# Mutating a nanobody against a serine/threonine phosphatase

A lysine ringed by three nanobody aspartates marks this mostly helical site on the target, a eukaryotic serine/threonine-protein phosphatase. All structures and outcomes here are computed predictions, not measurements.

Target: MVDGELNVDSLITPLLEVQGCRPGKIVQMTEAEVRGLCIKSCEIFLSQPILLELEAPLKICGDIHGQYTDLLRLFEYGGFPREANYLFLGDYVDRGKQSLETICLLLAYKIKYPENFFLLRGNHECASINCIYGFYDKCKRRFNIKLWKTFTDCFNCLPIAAIVDEKIFCCHGGLSPDL

Starting nanobody: QVQLVESGGGLVQAGGSLRLSCAASGRSFRILRMGWYRQAPGKQRELVAAIDKDGDTIYGDFVKGRFTISRGNAKNTVYLQMNSLSVEDTAVYYCAALVIDDDVDDDDVDLGEAYWGQGTQVTVSS

Computed backbone of the complex, before any changes:
Amino acid sequence: MVDGELNVDSLITPLLEVQGCRPGKIVQMTEAEVRGLCIKSCEIFLSQPILLELEAPLKICGDIHGQYTDLLRLFEYGGFPREANYLFLGDYVDRGKQSLETICLLLAYKIKYPENFFLLRGNHECASINCIYGFYDKCKRRFNIKLWKTFTDCFNCLPIAAIVDEKIFCCHGGLSPDL
Amino acid sequence: QVQLVESGGGLVQAGGSLRLSCAASGRSFRILRMGWYRQAPGKQRELVAAIDKDGDTIYGDFVKGRFTISRGNAKNTVYLQMNSLSVEDTAVYYCAALVIDDDVDDDDVDLGEAYWGQGTQVTVSS
């Protein structure tokens, strides 16, 4: 599926339909759709600064680690994009059962709301870590190794830090009000 | 409990070769993937090579064909053949494995644990 033909709503809708279902329910996505998410979001990441300058109000969220049910509950409580602006501090994949659904929803929201939805790079958004903590295996089993390499290329494009209201420095591992 | 033991490190001249080995031991476990990482002083730990249970391999970009990971005839053993070594390859090399309990389905990889060896020093002199 060509990038210009990727309809992120056609991915977001089924990703959200498992809300309230048993944890671990697989959302059907094609390899072409997932590849399209990686390619399109990478273009957006490269068009934006590696150090983000953001303003409140902004909901700041820590590790997700493939806990897709928890991600959905976070949006239920805090508001689905675009009801709130979000900054995620990294570690979206590995350990949890639904790393693929987790990262795909986050990338789809980044594509849909590029100025209201922000993702930083965590430790697990690199091949060296997610090769050993499960994401490689989930990609290989559901799709193939080539798609895992496509995710790696996408993760290399993630910004590493943000400054909120010119005062609060945010990076993976914590928040710092002083610079 | 799984224990990883590395061997084969040491001092070697630039252009030379070394072969690292790693053996995993313990009870009631299976290995999904096993490999090698390295860490030089002041740098982040980085992937060198890994091989999964199906024999598929991945390599760090800096390897550029110089290193080869393989499984040994002995169960739960991997080797790293390192050729054309340079000073930049000087680091502590760690064995790592993604392991699951024998009674866990291979499909349930989120129940796996990563285990690390103690590391073996590789020093490349000019």
């Amino acid at each position: 599926m060509v990038d210009g033909e990727l309809n992120v709503d056609s991915l977001i809708t089924p990703l959200l339909e498992v809300q309230g279902c048993r944890p671990g329910k697989i959302v059907q996505m094609t390899e072409a759709e997932v590849r399209g998410l990686c390619i399109k979001s990478c273009e957006i990441f490269l068009s934006q600064p590696i150090l983000l300058e953001l303003e409140a109000p902004l909901k700041i969220c820590g590790d997700i680690h493939g806990q897709y049910t928890d991600l959905l509950r976070l949006f239920e409580y805090g508001g689905f994009p675009r009801e709130a602006n979000y900054l995620f501090l990294g570690d979206y994949v590995d350990r949890g059962k639904q790393s693929l659904e987790t990262i795909c929803l986050l990338l789809a929201y980044k594509i849909k709301y590029p100025e209201n939805f922000f993702l930083l790079r965590g430790n697990h958004e690199c091949a060296s870590i997610n090769c050993i903590y499960g994401f490689y295996d989930k990609c290989k089993r559901r799709f193939n190794i080539k798609l895992w390499k496509t995710f790696t290329d996408c993760f290399n494009c993630l910004p590493i830090a943000a400054i909120v209201d010119e005062k609060i420095f945010c990076c993976h591992g914590g928040l710092s009000p002083d610079l | 409990q799984v224990q990883l033991v590395e061997s084969g490190g040491g001092l070697v001249q630039a252009g030379g070769s070394l072969r690292l080995s790693c053996a995993a031991s313990g009870r009631s476990f299976r290995i999904l993937r096993m490999g090698w990482y390295r860490q030089a002083p002041g740098k982040q730990r980085e992937l060198v090579a890994a091989i999964d249970k199906d024999g598929d391999t991945i390599y760090g970009d800096f390897v550029k064909g110089r290193f080869t990971i393989s499984r040994g005839n002995a169960k739960n053993t991997v080797y790293l053949q390192m050729n054309s070594l340079s000073v930049e390859d000087t680091a502590v090399y760690y064995c790592a494995a993604l392991v699951i309990d024998d009674d866990v389905d291979d499909d349930d990889v989120d129940l796996g644990e990563a285990y690390w060896g103690q590391g073996t020093q590789v020093t490349v002199s000019s």

Numbering is sequential along each chain and follows no antibody scheme. The lysine is target Lys140, and its partners are Asp52, Asp54 and Asp56 in CDR2, the binder's second recognition loop. Each trial mutates the best design so far, called the parent sequence.

## 1. Leu98Asp

Binder Leu98, in CDR3, rests against target Ile132. Leu98Asp is predicted to weaken binding greatly, and no reliable pose emerges. The likely cost is placing a carboxylate beside a hydrophobic side chain and near the like charge of target Asp137.

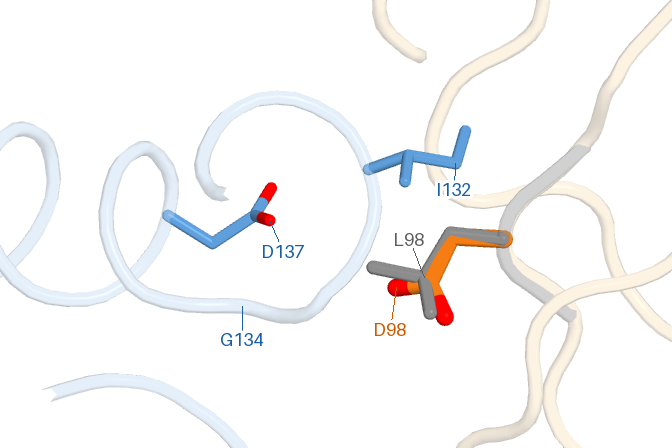
Leu98Asp is laid onto the parent pose near target Ile132, Gly134 and Asp137, with the old side chain gray, the new one orange and target residues blue. These views use one predicted model apiece and draw its polar contacts as dashes; some don't hold up in repeat predictions, and the text doesn't count them.

## 2. Asp106Glu

In CDR3, Asp106 has no stable target contact. Asp106Glu ranks higher and is carried forward. Glu106 grazes target Arg141, binder Asp107 gains a backbone hydrogen bond with target Lys138, and binder Val109 leaves target Asp137. The longer acid may reach this basic patch more easily.

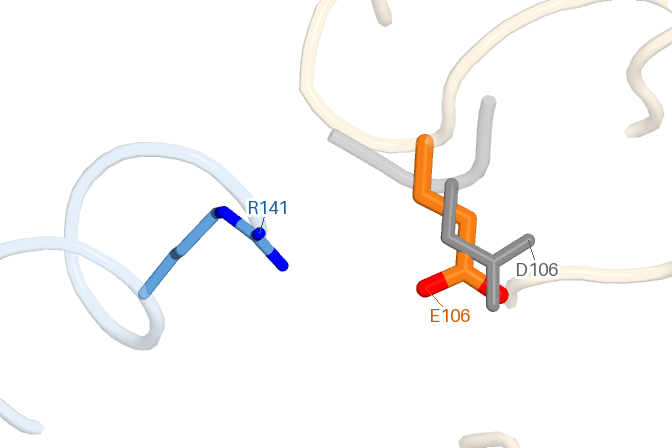
Asp106Glu is shown with target Arg141.

## 3. Leu98Asp/Gly112Ala

Both mutations lie in CDR3, where Leu98 touches target Ile132 and Gly112 has no regular partner. The pair scores far below the parent sequence and cannot be placed confidently. Asp98 could account for this alone, so the effect of Ala112 is unknown.

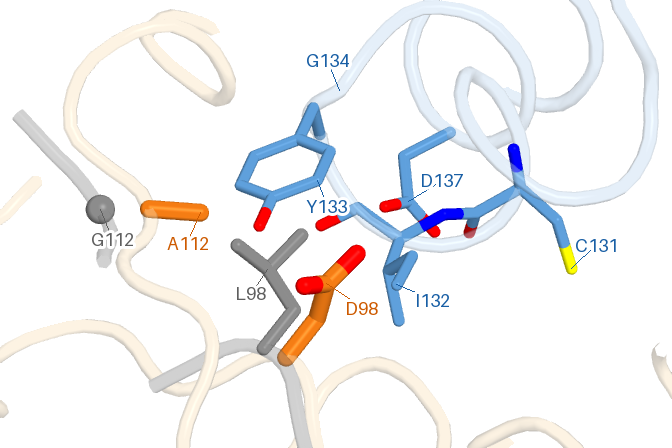
Leu98Asp/Gly112Ala is shown with target Ile132, Tyr133 and Asp137.

## 4. Asp56Gly

Asp56 of CDR2 forms a salt bridge with target Lys140 and leans on target Ile145. The glycine variant is expected to be a much weaker binder. Its pose is uncertain, but removing the side chain presumably sacrifices both contacts and may loosen the loop.

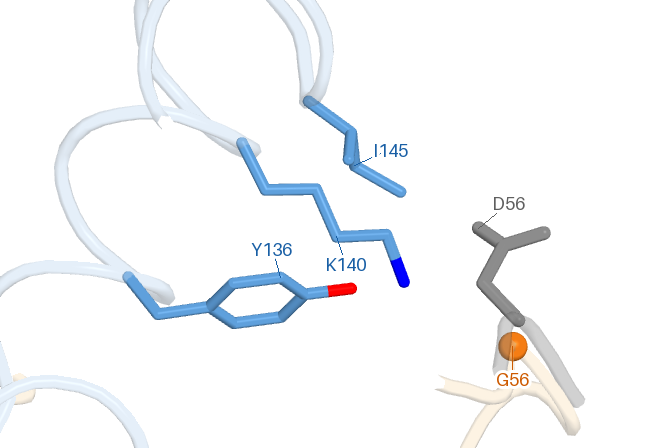
Asp56Gly is shown with target Tyr136, Lys140 and Ile145.

## 5. Leu32Glu/Arg33Tyr

In CDR1, Leu32 brushes target Asp137, while Arg33 hydrogen-bonds to the backbone of target Cys131 and lies against target Tyr136. The double mutant ranks far lower, with no dependable pose. Adding an acid and removing a base near target Asp137 may create repulsion, though neither mutation is tested alone.

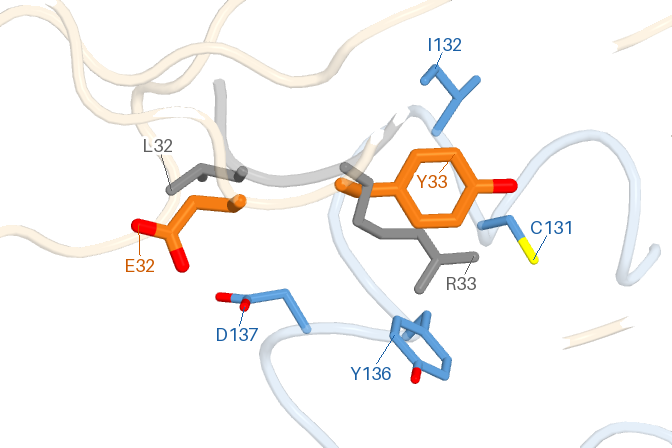
Leu32Glu/Arg33Tyr is shown with target Cys131, Tyr136 and Asp137.

## 6. Ile58Val/Glu106Ser

Ile58 of CDR2 sits against target Cys131 and Trp148, and Glu106 of CDR3 just reaches target Arg141. Together the mutations are predicted to weaken binding. Val58 keeps target Trp148 but trades Cys131 for Tyr136. Ser106 has no lasting contact, and binder Asp107 loses its backbone hydrogen bond. Either reduced hydrophobic bulk or the missing charge could be responsible.

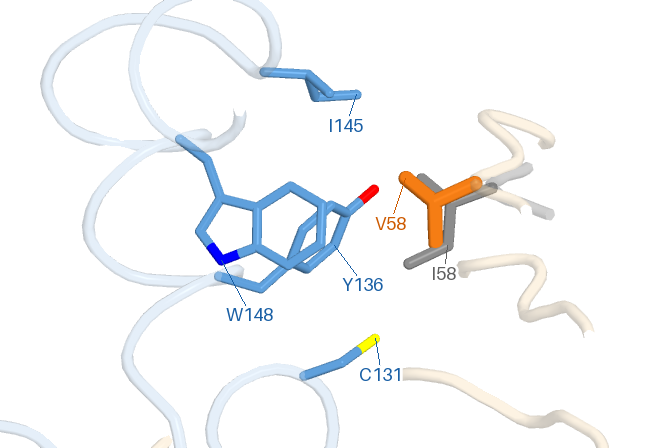
Ile58Val is shown with target Cys131, Tyr136 and Trp148.

## 7. Leu98Asp

Binder Leu98 still contacts target Ile132, and the single mutation is now made with Glu106 present. The variant is predicted to bind far more weakly. Again no trustworthy pose results, suggesting that Glu106 cannot offset an acid at this position.

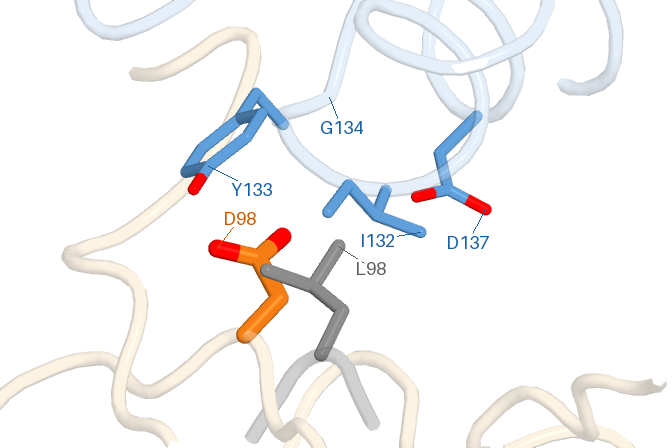
Leu98Asp is shown with target Ile132, Tyr133 and Asp137.

## 8. Val109Asn/Ala114Leu

Within CDR3, Val109 touches target Lys138 and Ala114 touches target Tyr133. The variant scores below the parent sequence. In a shifted pose, Asn109 meets target Lys97 and makes a backbone hydrogen bond with target Lys138, while Leu114 covers target Ile132 and Tyr133. Losses elsewhere may outweigh these gains, among them the salt bridge from binder Asp108 to target Lys97 and the contact of binder Ile58 with target Cys131.

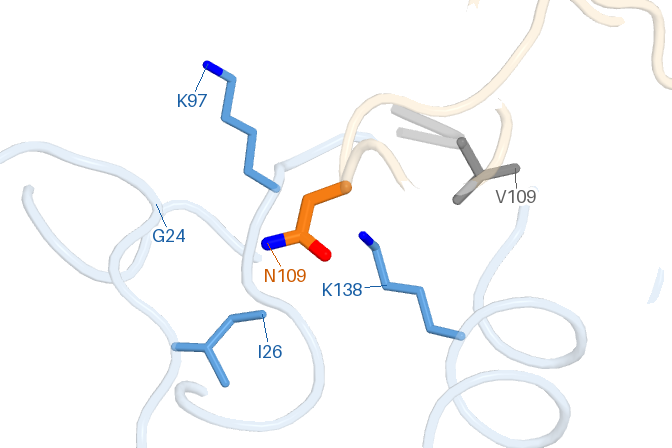
Val109Asn is shown near target Lys97 and Lys138, with the old binder laid onto the new pose.

## 9. Arg33Leu/Ala114Phe

Binder Arg33 engages target Cys131 and Tyr136, and binder Ala114 abuts target Tyr133. This pair of mutations ranks lower. The pose moves, neither new side chain holds a contact, and binder Leu47 and Ile58 both leave target Cys131. The lost arginine hydrogen bond or the added bulk at 114 might drive the shift.

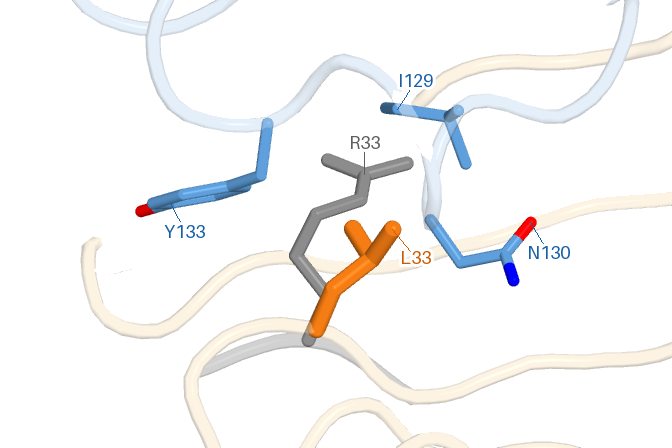
Arg33Leu is shown near target Ile129, Asn130 and Tyr133, with the old binder laid onto the new pose.

## 10. Ala96Phe/Leu98Lys

Ala96 and Leu98 of CDR3 both rest on target Ile132. The double mutant is predicted to bind more tightly and becomes the parent sequence. Lys98 hydrogen-bonds to the backbone of target Ile132 and forms a salt bridge with target Asp137. Phe96 has no consistent contact, while binder framework residue Tyr37 now reaches target Ile132. Charge complementarity at 98 would explain why lysine and aspartate fare so differently, but Phe96 may also contribute.

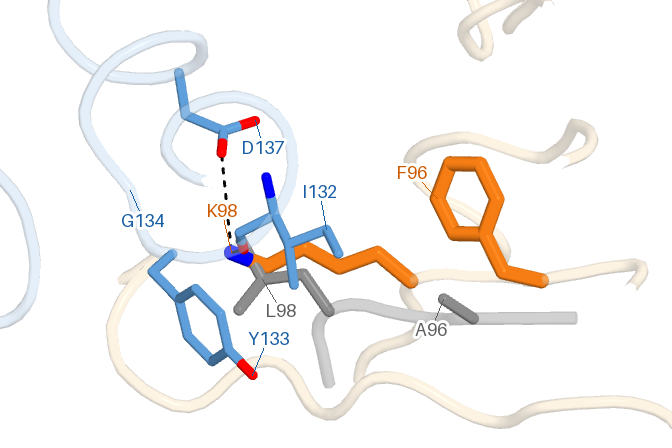
Ala96Phe/Leu98Lys is shown with target Ile132, Tyr133 and Asp137.

## 11. Ala114Leu

Binder Ala114 now only skims target Ile132. Ala114Leu leaves predicted binding about unchanged and is not kept. Leu114 sits more fully against that isoleucine, but binder Arg45 loses its contact with target Leu179, so the effects may cancel.

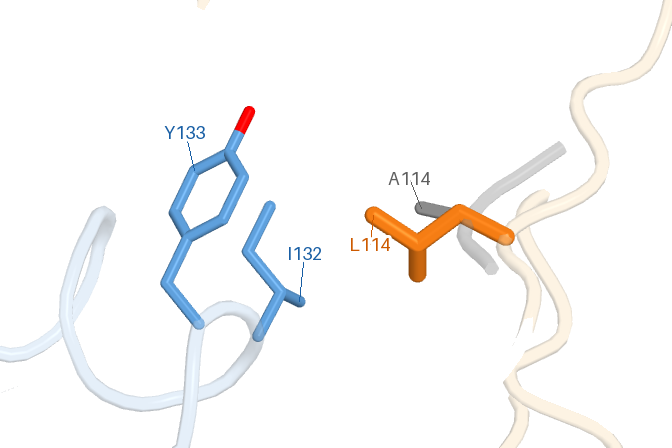
Ala114Leu is shown with target Ile132 and Tyr133.

## 12. Arg33Met/Val109Pro

Binder Arg33 contacts target Tyr136, hydrogen-bonds to the backbone of target Cys131 and forms a salt bridge with target Asp137, which binder Val109 also touches. The mutations are predicted to strengthen binding, and both are kept. Met33 retains only target Tyr136, Pro109 stays against target Asp137, and binder Leu47 regains target Cys131. With Lys98 already pairing with that aspartate, the arginine may be dispensable, and proline may stiffen CDR3. Their separate contributions are unresolved.

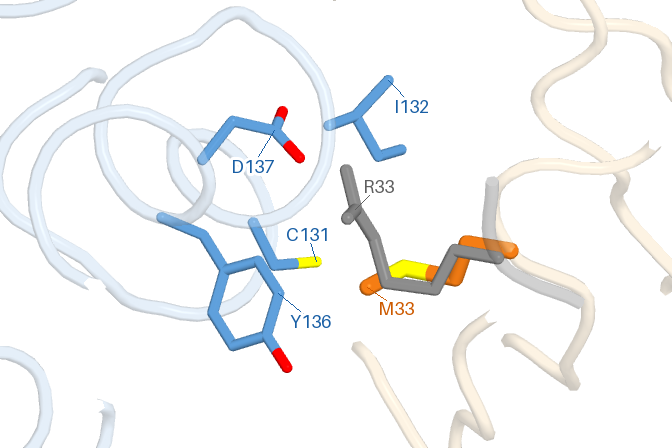
Arg33Met is shown with target Cys131, Tyr136 and Asp137.

## 13. Lys98Asp

Binder Lys98 lies along target Ile132, hydrogen-bonds to its backbone and pairs with target Asp137. Lys98Asp scores far below the parent sequence. Asp98 makes only glancing contact with the isoleucine, and binder Tyr37, Leu47 and Ile58 all lose packing. A carboxylate cannot donate the hydrogen bond and probably repels target Asp137.

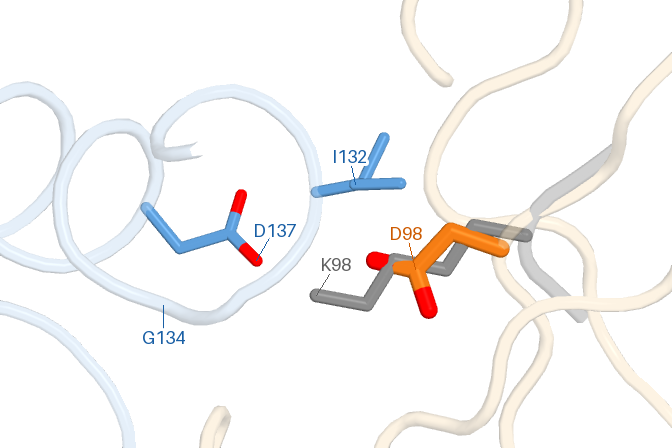
Lys98Asp is shown with target Ile132, Gly134 and Asp137.

## 14. Asp107Leu/Ala114Ser

In CDR3, Asp107 now lacks a stable partner and Ala114 grazes target Ile132. The variant ranks about level with the parent sequence, which stays in place. Leu107 finds no steady contact and Ser114 keeps the same light touch, suggesting that both positions are peripheral in this pose.

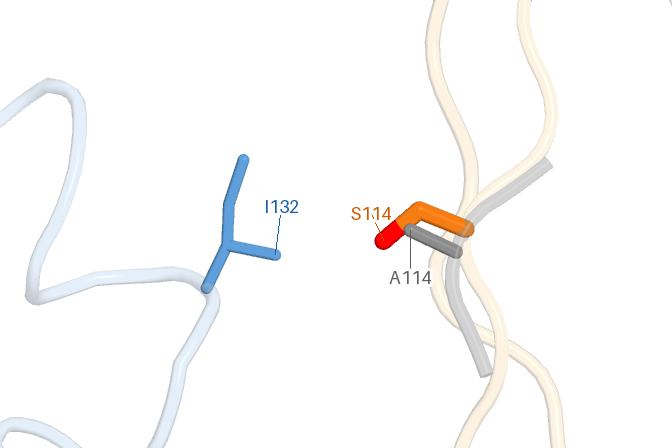
Ala114Ser is shown with target Ile132.

## 15. Asp108Pro/Asp110Tyr

Asp108 of CDR3 has no persistent contact, whereas nearby Asp110 forms a salt bridge with target Lys138. Predicted binding is essentially the same, and neither mutation is adopted. Pro108 brushes target Arg141 and Tyr110 has no regular partner. The contacts do not explain why losing the bridge is tolerated.

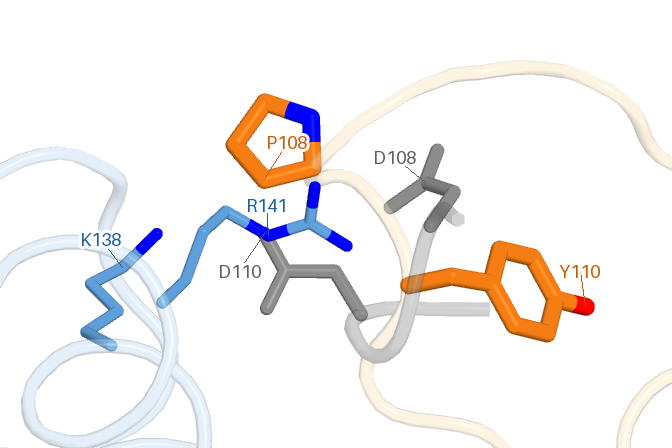
Asp108Pro/Asp110Tyr is shown with target Lys138 and Arg141.

## The final design

The best design comes from trial 12 and carries Arg33Met/Ala96Phe/Leu98Lys/Asp106Glu/Val109Pro. It is expected to be a much stronger binder than the starting nanobody, with moderate confidence in the modelled interface.

Final nanobody: QVQLVESGGGLVQAGGSLRLSCAASGRSFRILMMGWYRQAPGKQRELVAAIDKDGDTIYGDFVKGRFTISRGNAKNTVYLQMNSLSVEDTAVYYCFAKVIDDDVDEDDPDLGEAYWGQGTQVTVSS

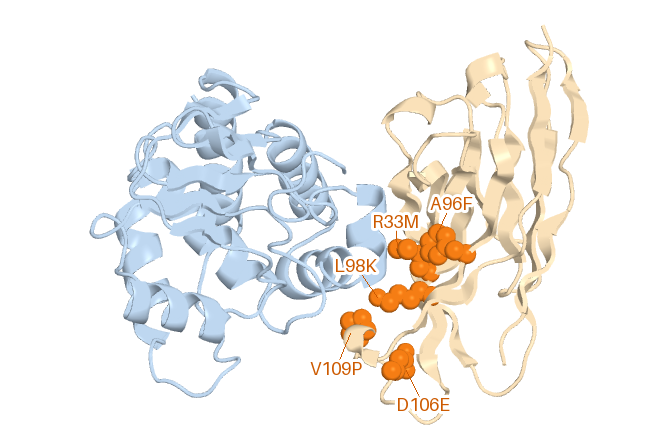
The final complex shows the target in pale blue, the binder in pale orange and the mutated side chains as orange spheres.

## What this target wants

The predictions favor a hydrophobic center flanked by matched charges. Binder Tyr37, Phe96 and Trp116 gather around target Ile132 in the final model, while binder Leu47 and Ile58 between them cover target Cys131, Tyr136 and Trp148. Tyr37 and Leu47 also hydrogen-bond with target Ser128.

On one flank, binder acids at 52, 54 and 56 meet target Lys140, though only 56 is tested. On the other, the favored designs place lysine at binder position 98, where it reaches target Asp137 and the Ile132 backbone. Alongside that lysine, methionine at 33 and proline at 109 are favored as a pair. Glutamate ranks above aspartate at 106, and positions 107, 108, 110 and 114 tolerate the late substitutions without gain.

Above all, the predictions argue against an aspartate at 98, the removal of the Asp56 side chain, and the combination of glutamate at 32 with tyrosine at 33.